# Side-chain recognition in a minibinder for a SiaC family protein

The target is a bacterial SiaC family regulatory phosphoprotein domain-containing protein.

Target sequence: MKSLHIEADDDTPKVYLDPDAGIFLLEGKSLPENAFDFYEPILKWVEAFFNSENTTQKTAVNFNLDYFNTASSKQIAKLLKIIENSPASETVTVKWHYDEEDTDMLKAGKRYGKLIKIHFEFIENPEED

Starting binder sequence: GPTLKRLKEIAEEVARTKDPRALYKLMNYFADYVKSQIKKGGIVLYDDKGRPVEVKTIDELEDFLLYFLRMDSKEEMPFLVKVVRAIK

The two are predicted to dock like this:
Amino acid sequence: MKSLHIEADDDTPKVYLDPDAGIFLLEGKSLPENAFDFYEPILKWVEAFFNSENTTQKTAVNFNLDYFNTASSKQIAKLLKIIENSPASETVTVKWHYDEEDTDMLKAGKRYGKLIKIHFEFIENPEED
Amino acid sequence: GPTLKRLKEIAEEVARTKDPRALYKLMNYFADYVKSQIKKGGIVLYDDKGRPVEVKTIDELEDFLLYFLRMDSKEEMPFLVKVVRAIK
């Protein structure tokens, strides 16, 4: 299955979904003008990959977001529900990254952890000044 | 900033067109509108069972939105339109 790579823009995250590299990452800011259009190919990719017979290996899906709007928050919930409803639900760990002082991002991840029955790890980003 | 009039206009566009792109525009406008009302002392919203919910903080807005995040795609549009229509 081909990887999905979307370069970051001012208002949209980098998306790097590459099974051969073992990397599953959404990173940056998610403020798309149209969250449905931005996330639709991502949701379709995630559904196809995690429902394939080859997804029983342990996989980390990483979220390292600076900010996301309400429309993006629903799309992220849909993405996570796709994984939860797939054969991979017991083998995926969601790694939710947050900056030390970003209590809102940590709270957002905790809310997803209560909503979605997948293993979550909450990872504080290192300070590198 | 966000206005109730514009919010309701967007909700009626969603109801008329049933366009998911309009729904996601509504989601963002709704959140911005509620945040603006929080700065003015809060707002009363009505949940899916018609119960009043006072929203005075960002945390309370996020808790209210949790109902929305749990919904199937086919229920999200009528729910949000109903919530917006009920705002006074």

Nothing here was measured: all structures and effects on binding are computed predictions.

## Round 1: Leucine 66 to glutamate

Changing leucine 66 to glutamate in the binder's third helix is predicted to improve binding, and the variant becomes the current lead. The leucine only grazes target Arg111 and Leu115, and the glutamate keeps a light contact with Arg111. An acid probably suits this positively charged neighborhood better than a hydrocarbon with little to rest against. Nearby, binder Leu69 gains a backbone hydrogen bond to target Lys81 and loses its packing against target Ser73.

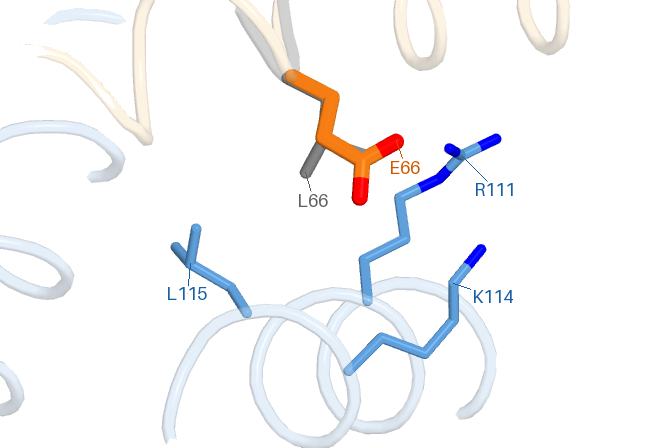
Leucine 66 (gray) to glutamate (orange), with target Arg111, Lys114 and Leu115 in blue. The close-ups each come from a single predicted structure, whose polar contacts are dashed; the text counts only contacts that most of the models share.

## Round 2: Methionine 27 to threonine

With methionine 27 changed to threonine in helix 2, the binder is predicted to bind much more weakly. Methionine lies against target Ala71 and Lys74, whereas threonine meets Thr70 and Ala71. The short, branched side chain apparently cannot span the same distance. Along the helix, binder Arg21 loses its contact with target Asn34 and its salt bridge to Asp37, while binder Tyr24 leaves target Phe36. Methionine stays.

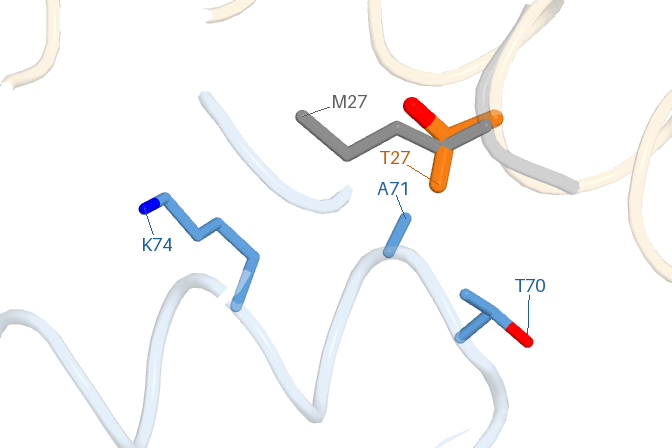
Methionine 27 to threonine, beside target Thr70, Ala71 and Lys74.

## Round 3: Aspartate 63 to glycine

The edit of aspartate 63 to glycine in helix 3 is inferior by the score and is dropped. Aspartate forms a salt bridge with target Arg111, while glycine makes no lasting contact. The lost charge pair is the likely cost, although glycine may also loosen the helix.

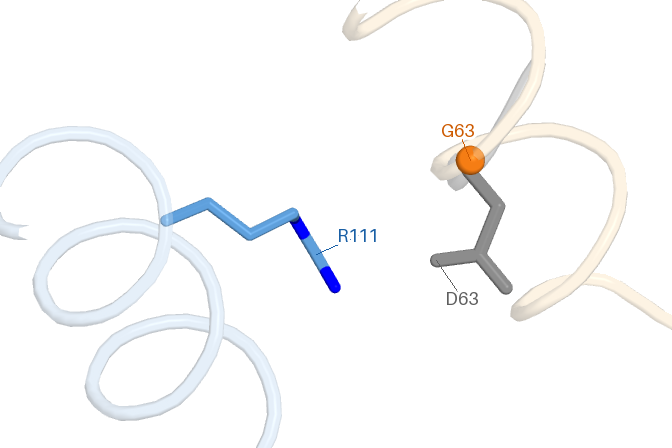
Aspartate 63 to glycine, with target Arg111.

## Round 4: Glutamate 62 to lysine

Switching glutamate 62 to lysine, also in helix 3, is predicted to impair binding severely, so the current lead stands. Glutamate rests against target Arg111, but the lysine variant cannot be placed reliably on the target. Repulsion is a plausible cause, since the edit puts a positive charge near target Arg111 and Lys107.

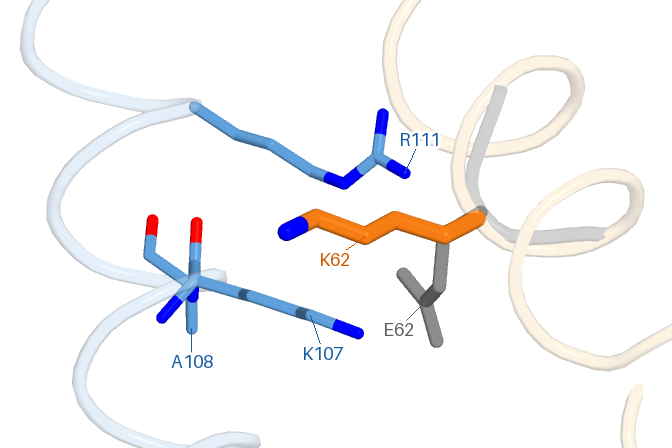
Glutamate 62 to lysine, overlaid on the current lead's pose near target Lys107, Ala108 and Arg111.

## Round 5: Proline 20 to tryptophan and aspartate 59 to glutamine

Together, proline 20 to tryptophan and aspartate 59 to glutamine are far inferior by the score, and neither is kept. In the current lead, Pro20 of helix 2 touches target Phe36, and Asp59 of helix 3 pairs with target Lys107. The variant has no dependable pose. Crowding by the large indole, loss of the salt bridge, or both could be responsible.

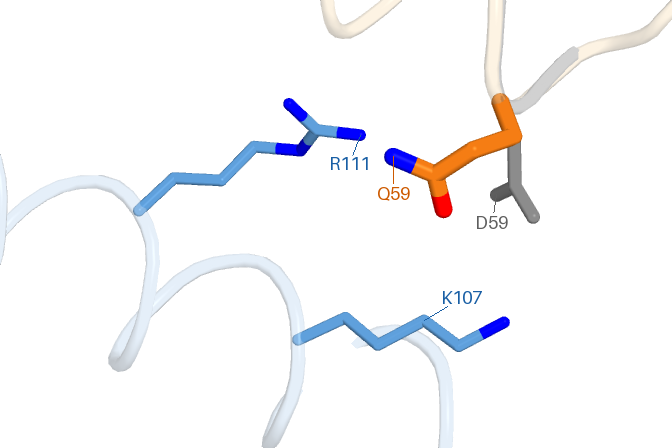
Aspartate 59 to glutamine, overlaid on the current lead's pose near target Lys107 and Arg111.

## Round 6: Asparagine 28 to leucine

Much weaker binding is predicted for asparagine 28 to leucine in helix 2, and the edit is discarded. Asparagine fits against target Asn69 and Ala71 and hydrogen-bonds to the backbone of Thr70 and Ala71. Leucine is similar in size, but its side chain cannot form hydrogen bonds. The variant's placement is uncertain, perhaps because those bonds help to position the helix.

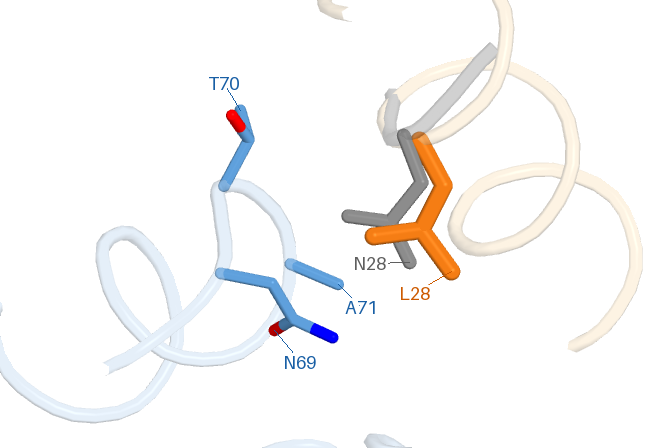
Asparagine 28 to leucine, overlaid on the current lead's pose beside target Asn69, Thr70 and Ala71.

## Round 7: Leucine 65 to glutamine and glutamate 76 to glutamine

Changing leucine 65 to glutamine and glutamate 76 to glutamine is predicted to impair binding greatly. The current lead retains Leu65 in helix 3, against target Thr70, and Glu76 in helix 4, salt-bridged to target Lys74 and Lys78. One edit makes a nonpolar contact polar and the other removes a charge. No reliable complex emerges, and their effects cannot be separated.

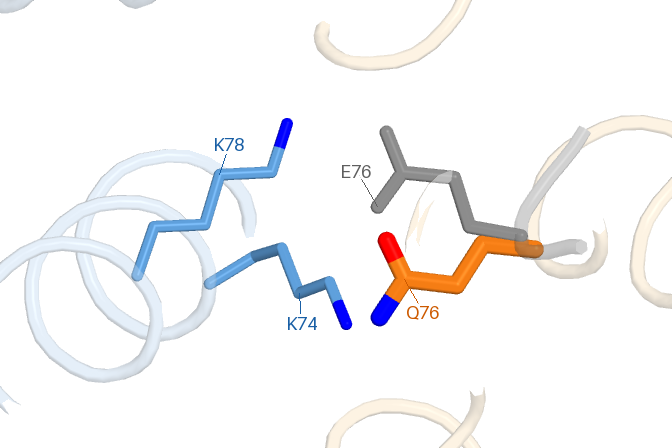
Glutamate 76 to glutamine, overlaid on the current lead's pose with target Lys74 and Lys78.

## Round 8: Aspartate 63 to leucine and glutamate 76 to asparagine

A variant combining aspartate 63 to leucine with glutamate 76 to asparagine is far inferior by the score and is set aside. It lacks the acids that pair with target Arg111, Lys74 and Lys78, and its position on the target is unresolved. Round 3 suggests that losing binder Asp63 contributes, but the share due to position 76 is unknown.

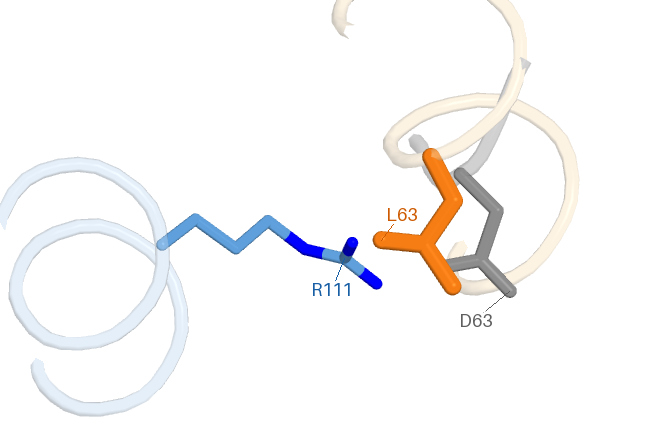
Aspartate 63 to leucine, overlaid on the current lead's pose next to target Arg111.

## Round 9: Phenylalanine 68 to glutamine

After the edit of phenylalanine 68 to glutamine in helix 3, the design is predicted to bind far more weakly. Phenylalanine, which is retained, packs against target Lys74 and hydrogen-bonds to it through the backbone. Glutamine could offer the same backbone bond, so the ring probably matters, either for packing or for supporting the binder's fold. The variant gives no trustworthy pose with which to check this.

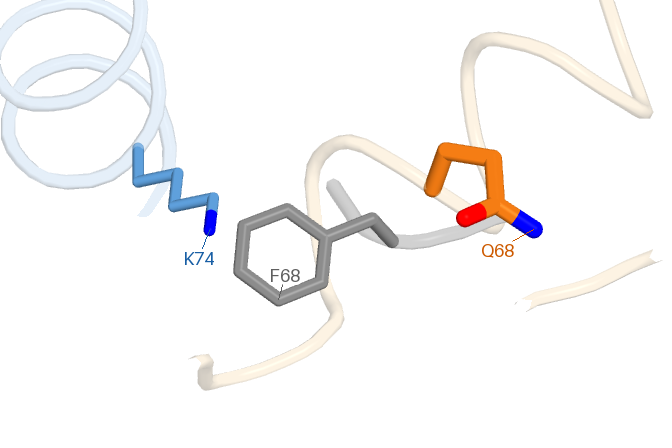
Phenylalanine 68 to glutamine, with target Lys74.

## Round 10: Isoleucine 10 to leucine and tyrosine 24 to serine

Isoleucine 10 to leucine and tyrosine 24 to serine give a design that is predicted to bind more tightly, and both edits enter the current lead. Position 10, in helix 1, has no persistent target contact in either form. In helix 2, tyrosine lies against target Phe36, Ala71, Lys74 and Gln75 and hydrogen-bonds to Gln75 and Lys78. Serine merely brushes target Asn34, Ala35, Phe36 and Ala71, while binder Leu69 regains target Ser73. These mostly diminished contacts do not explain the gain, which could come from either edit.

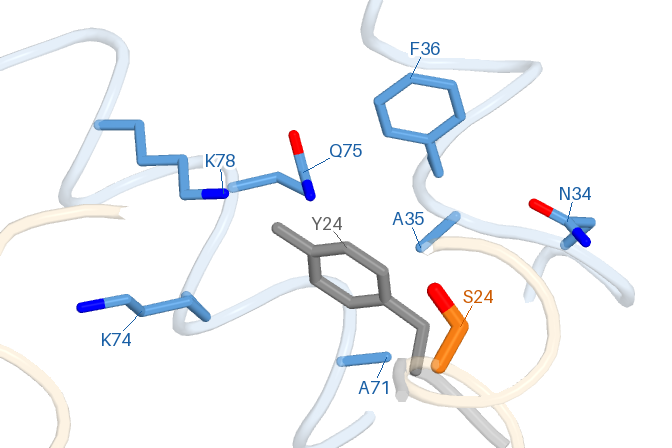
Tyrosine 24 to serine, among target residues including Phe36, Ala71, Lys74, Gln75 and Lys78.

## Round 11: Serine 24 to tyrosine and glutamate 62 to methionine

Returning serine 24 to tyrosine while changing glutamate 62 to methionine is far inferior by the score, and neither edit is carried forward. Tyrosine recovers its former contacts, and methionine lies against target Arg111 as glutamate does, though without a complementary charge. Binder Leu65 and Leu69 lose their packing against target Thr70 and Ser73, respectively. The missing acid and looser helix 3 contacts may matter, but the tyrosine could also contribute.

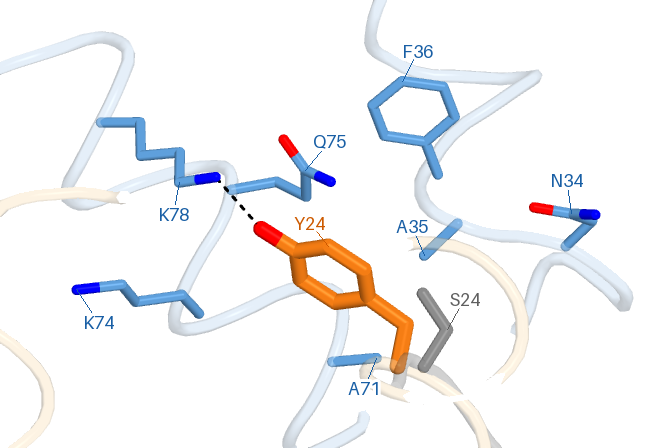
Serine 24 to tyrosine, among target residues including Phe36, Ala71, Lys74, Gln75 and Lys78.

## Round 12: Serine 73 to aspartate and glutamate 76 to leucine

Two edits in helix 4, serine 73 to aspartate and glutamate 76 to leucine, are predicted to improve binding and join the current lead. At position 73, a hydrogen bond to target Lys78 becomes a salt bridge. Leucine gives up both of the glutamate's salt bridges but still lies against target Lys74. Binder Phe68 shifts its packing from target Lys74 to Thr70, and binder Leu69 loses its contacts with that lysine.

The pair may work by dividing the labor: aspartate meets the charged tip of one lysine while leucine covers the hydrocarbon stem of the other. Neither edit is tested alone.

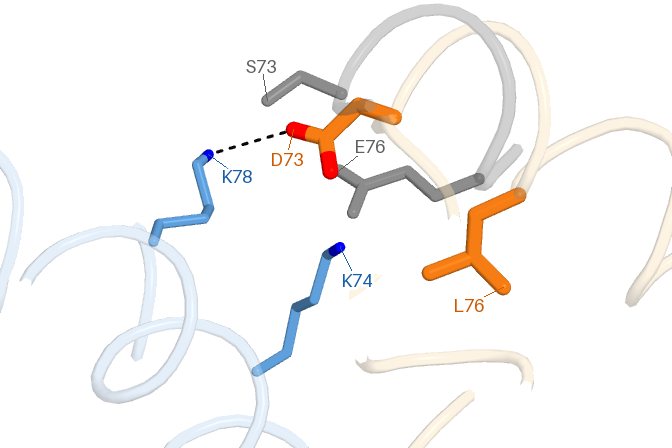
Serine 73 to aspartate and glutamate 76 to leucine, with target Lys74 and Lys78.

## Round 13: Glutamate 62 to aspartate and aspartate 73 to glutamate

Predicted binding is essentially unchanged by glutamate 62 to aspartate with aspartate 73 to glutamate, so the current lead stays. Either acid at 62 lightly touches target Arg111, and either at 73 pairs with target Lys78. Binder Ser24 loses a hydrogen bond that it makes in the current lead to the backbone of target Phe36. Charge seems to count for more than length at the two edited positions.

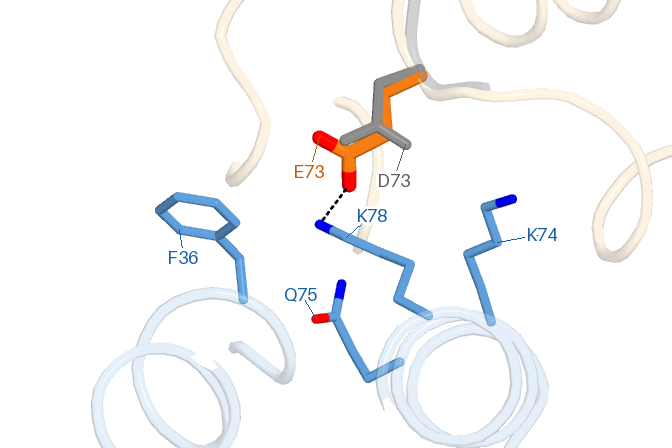
Aspartate 73 to glutamate, near target Phe36, Lys74, Gln75 and Lys78.

## Round 14: Lysine 18 to glycine and serine 24 to phenylalanine

Combining lysine 18 to glycine with serine 24 to phenylalanine is predicted to impair binding sharply, and the pair is rejected. Binder Lys18 sits in a loop with no stable target contact, while Ser24 bonds to the backbone of target Phe36. The variant cannot be positioned with confidence. Glycine adds flexibility and phenylalanine replaces a hydroxyl with a ring, but this round alone cannot distinguish their effects.

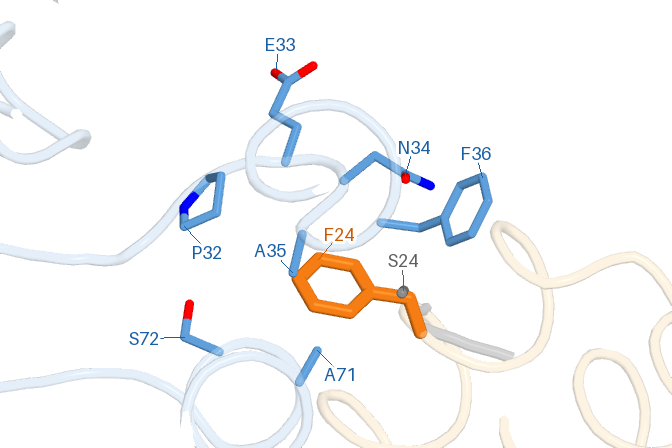
Serine 24 to phenylalanine, overlaid on the current lead's pose near target Pro32 to Phe36, Ala71 and Ser72.

## Round 15: Serine 24 to phenylalanine

On its own, serine 24 to phenylalanine is about level with the current lead by the score and is not adopted. It trades the serine's hydrogen bond for packing against target Phe36, Ala71, Lys74 and Gln75. Binder Asp73 adds packing against target Lys78, and binder Met27 loses target Ala71. Since the ring is tolerated, the drop in round 14 points to the glycine at 18, at least alongside Phe24, possibly through a less stable loop.

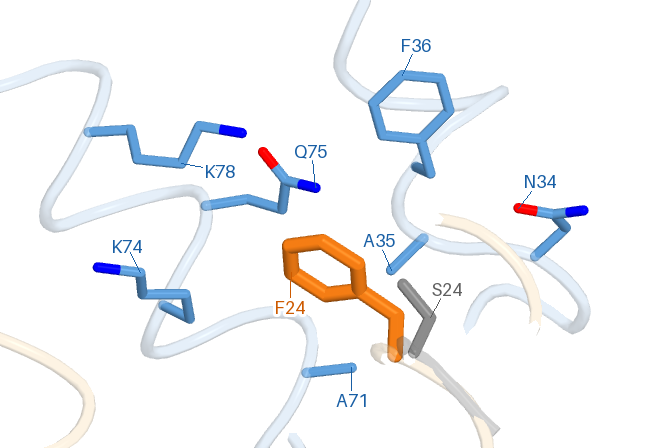
Serine 24 to phenylalanine, among target residues including Phe36, Ala71, Lys74 and Gln75.

## Round 16: Methionine 27 to leucine and arginine 70 to lysine

Methionine 27 to leucine and arginine 70 to lysine make little difference to predicted binding, and the current lead is unchanged. Leucine keeps the contacts with target Ala71 and Lys74 and adds Thr70, so it appears to have the reach that threonine lacks. At the end of helix 3, lysine preserves the arginine's backbone bond to target Lys81 and its packing against Leu115. Binder Leu69 picks up target Lys74 as binder Phe68 leaves target Thr70.

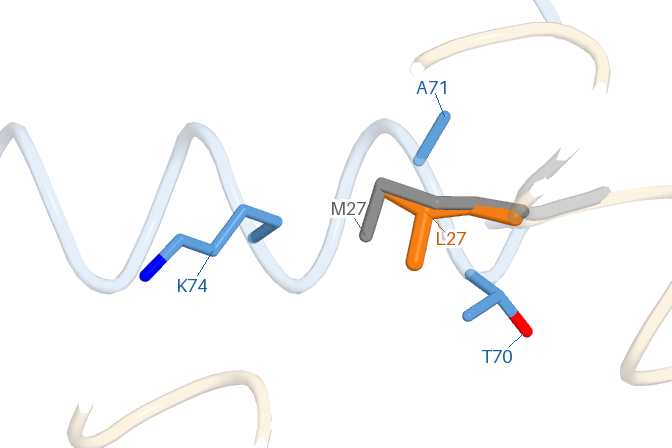
Methionine 27 to leucine, beside target Thr70, Ala71 and Lys74.

## Round 17: Serine 24 to asparagine and methionine 71 to aspartate

With serine 24 to asparagine and methionine 71 to aspartate, the binder is predicted to bind much more weakly, and both edits are dropped. Neither new residue holds a contact, so the serine's bond to target Phe36 and the methionine's backbone bond to target Lys74 disappear. Binder Met27, Phe68 and Leu69 also lose packing against target Ala71, Thr70 and Ser73, respectively. Aspartate may reshape the loop between helices 3 and 4, or asparagine may fit poorly on helix 2.

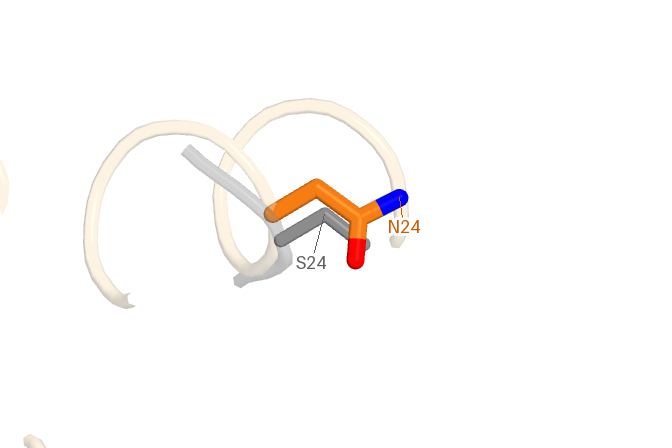
Serine 24 to asparagine, with the earlier binder overlaid on the variant's pose.

## What the target wants from a binder

The best design is the one from round 12, far superior to the start by the score and with a confidently predicted interface. It carries isoleucine 10 to leucine, tyrosine 24 to serine, leucine 66 to glutamate, serine 73 to aspartate and glutamate 76 to leucine.

Final binder sequence: GPTLKRLKELAEEVARTKDPRALSKLMNYFADYVKSQIKKGGIVLYDDKGRPVEVKTIDELEDFLEYFLRMDDKELMPFLVKVVRAIK

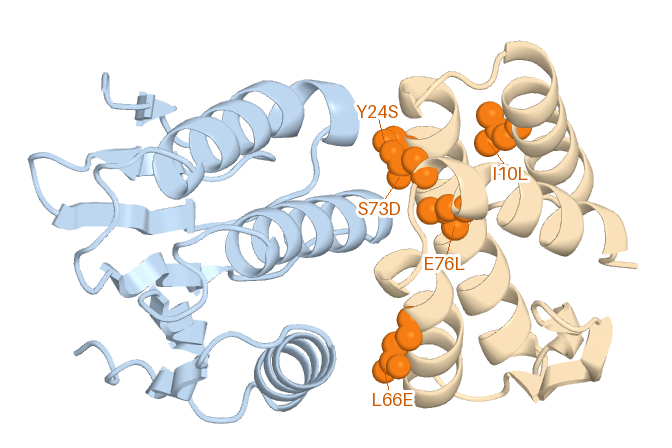
The final complex, with the target in pale blue, the binder in pale orange and side chains that differ from the start as orange spheres.

The predictions favor acids facing the target's basic residues. Binder Asp59 pairs with target Lys107, binder Asp63 and Glu66 with target Arg111, and binder Asp73 with target Lys78. An acid is also preferred at binder position 62, whereas position 76 can be leucine when 73 supplies a charge.

Around target Thr70 and Ala71, they favor binder Asn28 for hydrogen bonding to the backbone, surrounded by nonpolar side chains: methionine or leucine at 27, phenylalanine at 68 and probably leucine at 65. Binder residues 68 to 71 present their backbone to target Lys74 and Lys81, so the shape of that turn is likely worth preserving. Binder Pro20 and Arg21 cover target Phe36, with the arginine also bridging to target Asp37, and neighboring position 24 accepts either serine or phenylalanine.

The predictions disfavor lysine at binder position 62, removal of the acid at 63, threonine at 27, leucine at 28 and glutamine at 68. Glycine at 18 also appears costly, even though that position makes no lasting contact with the target.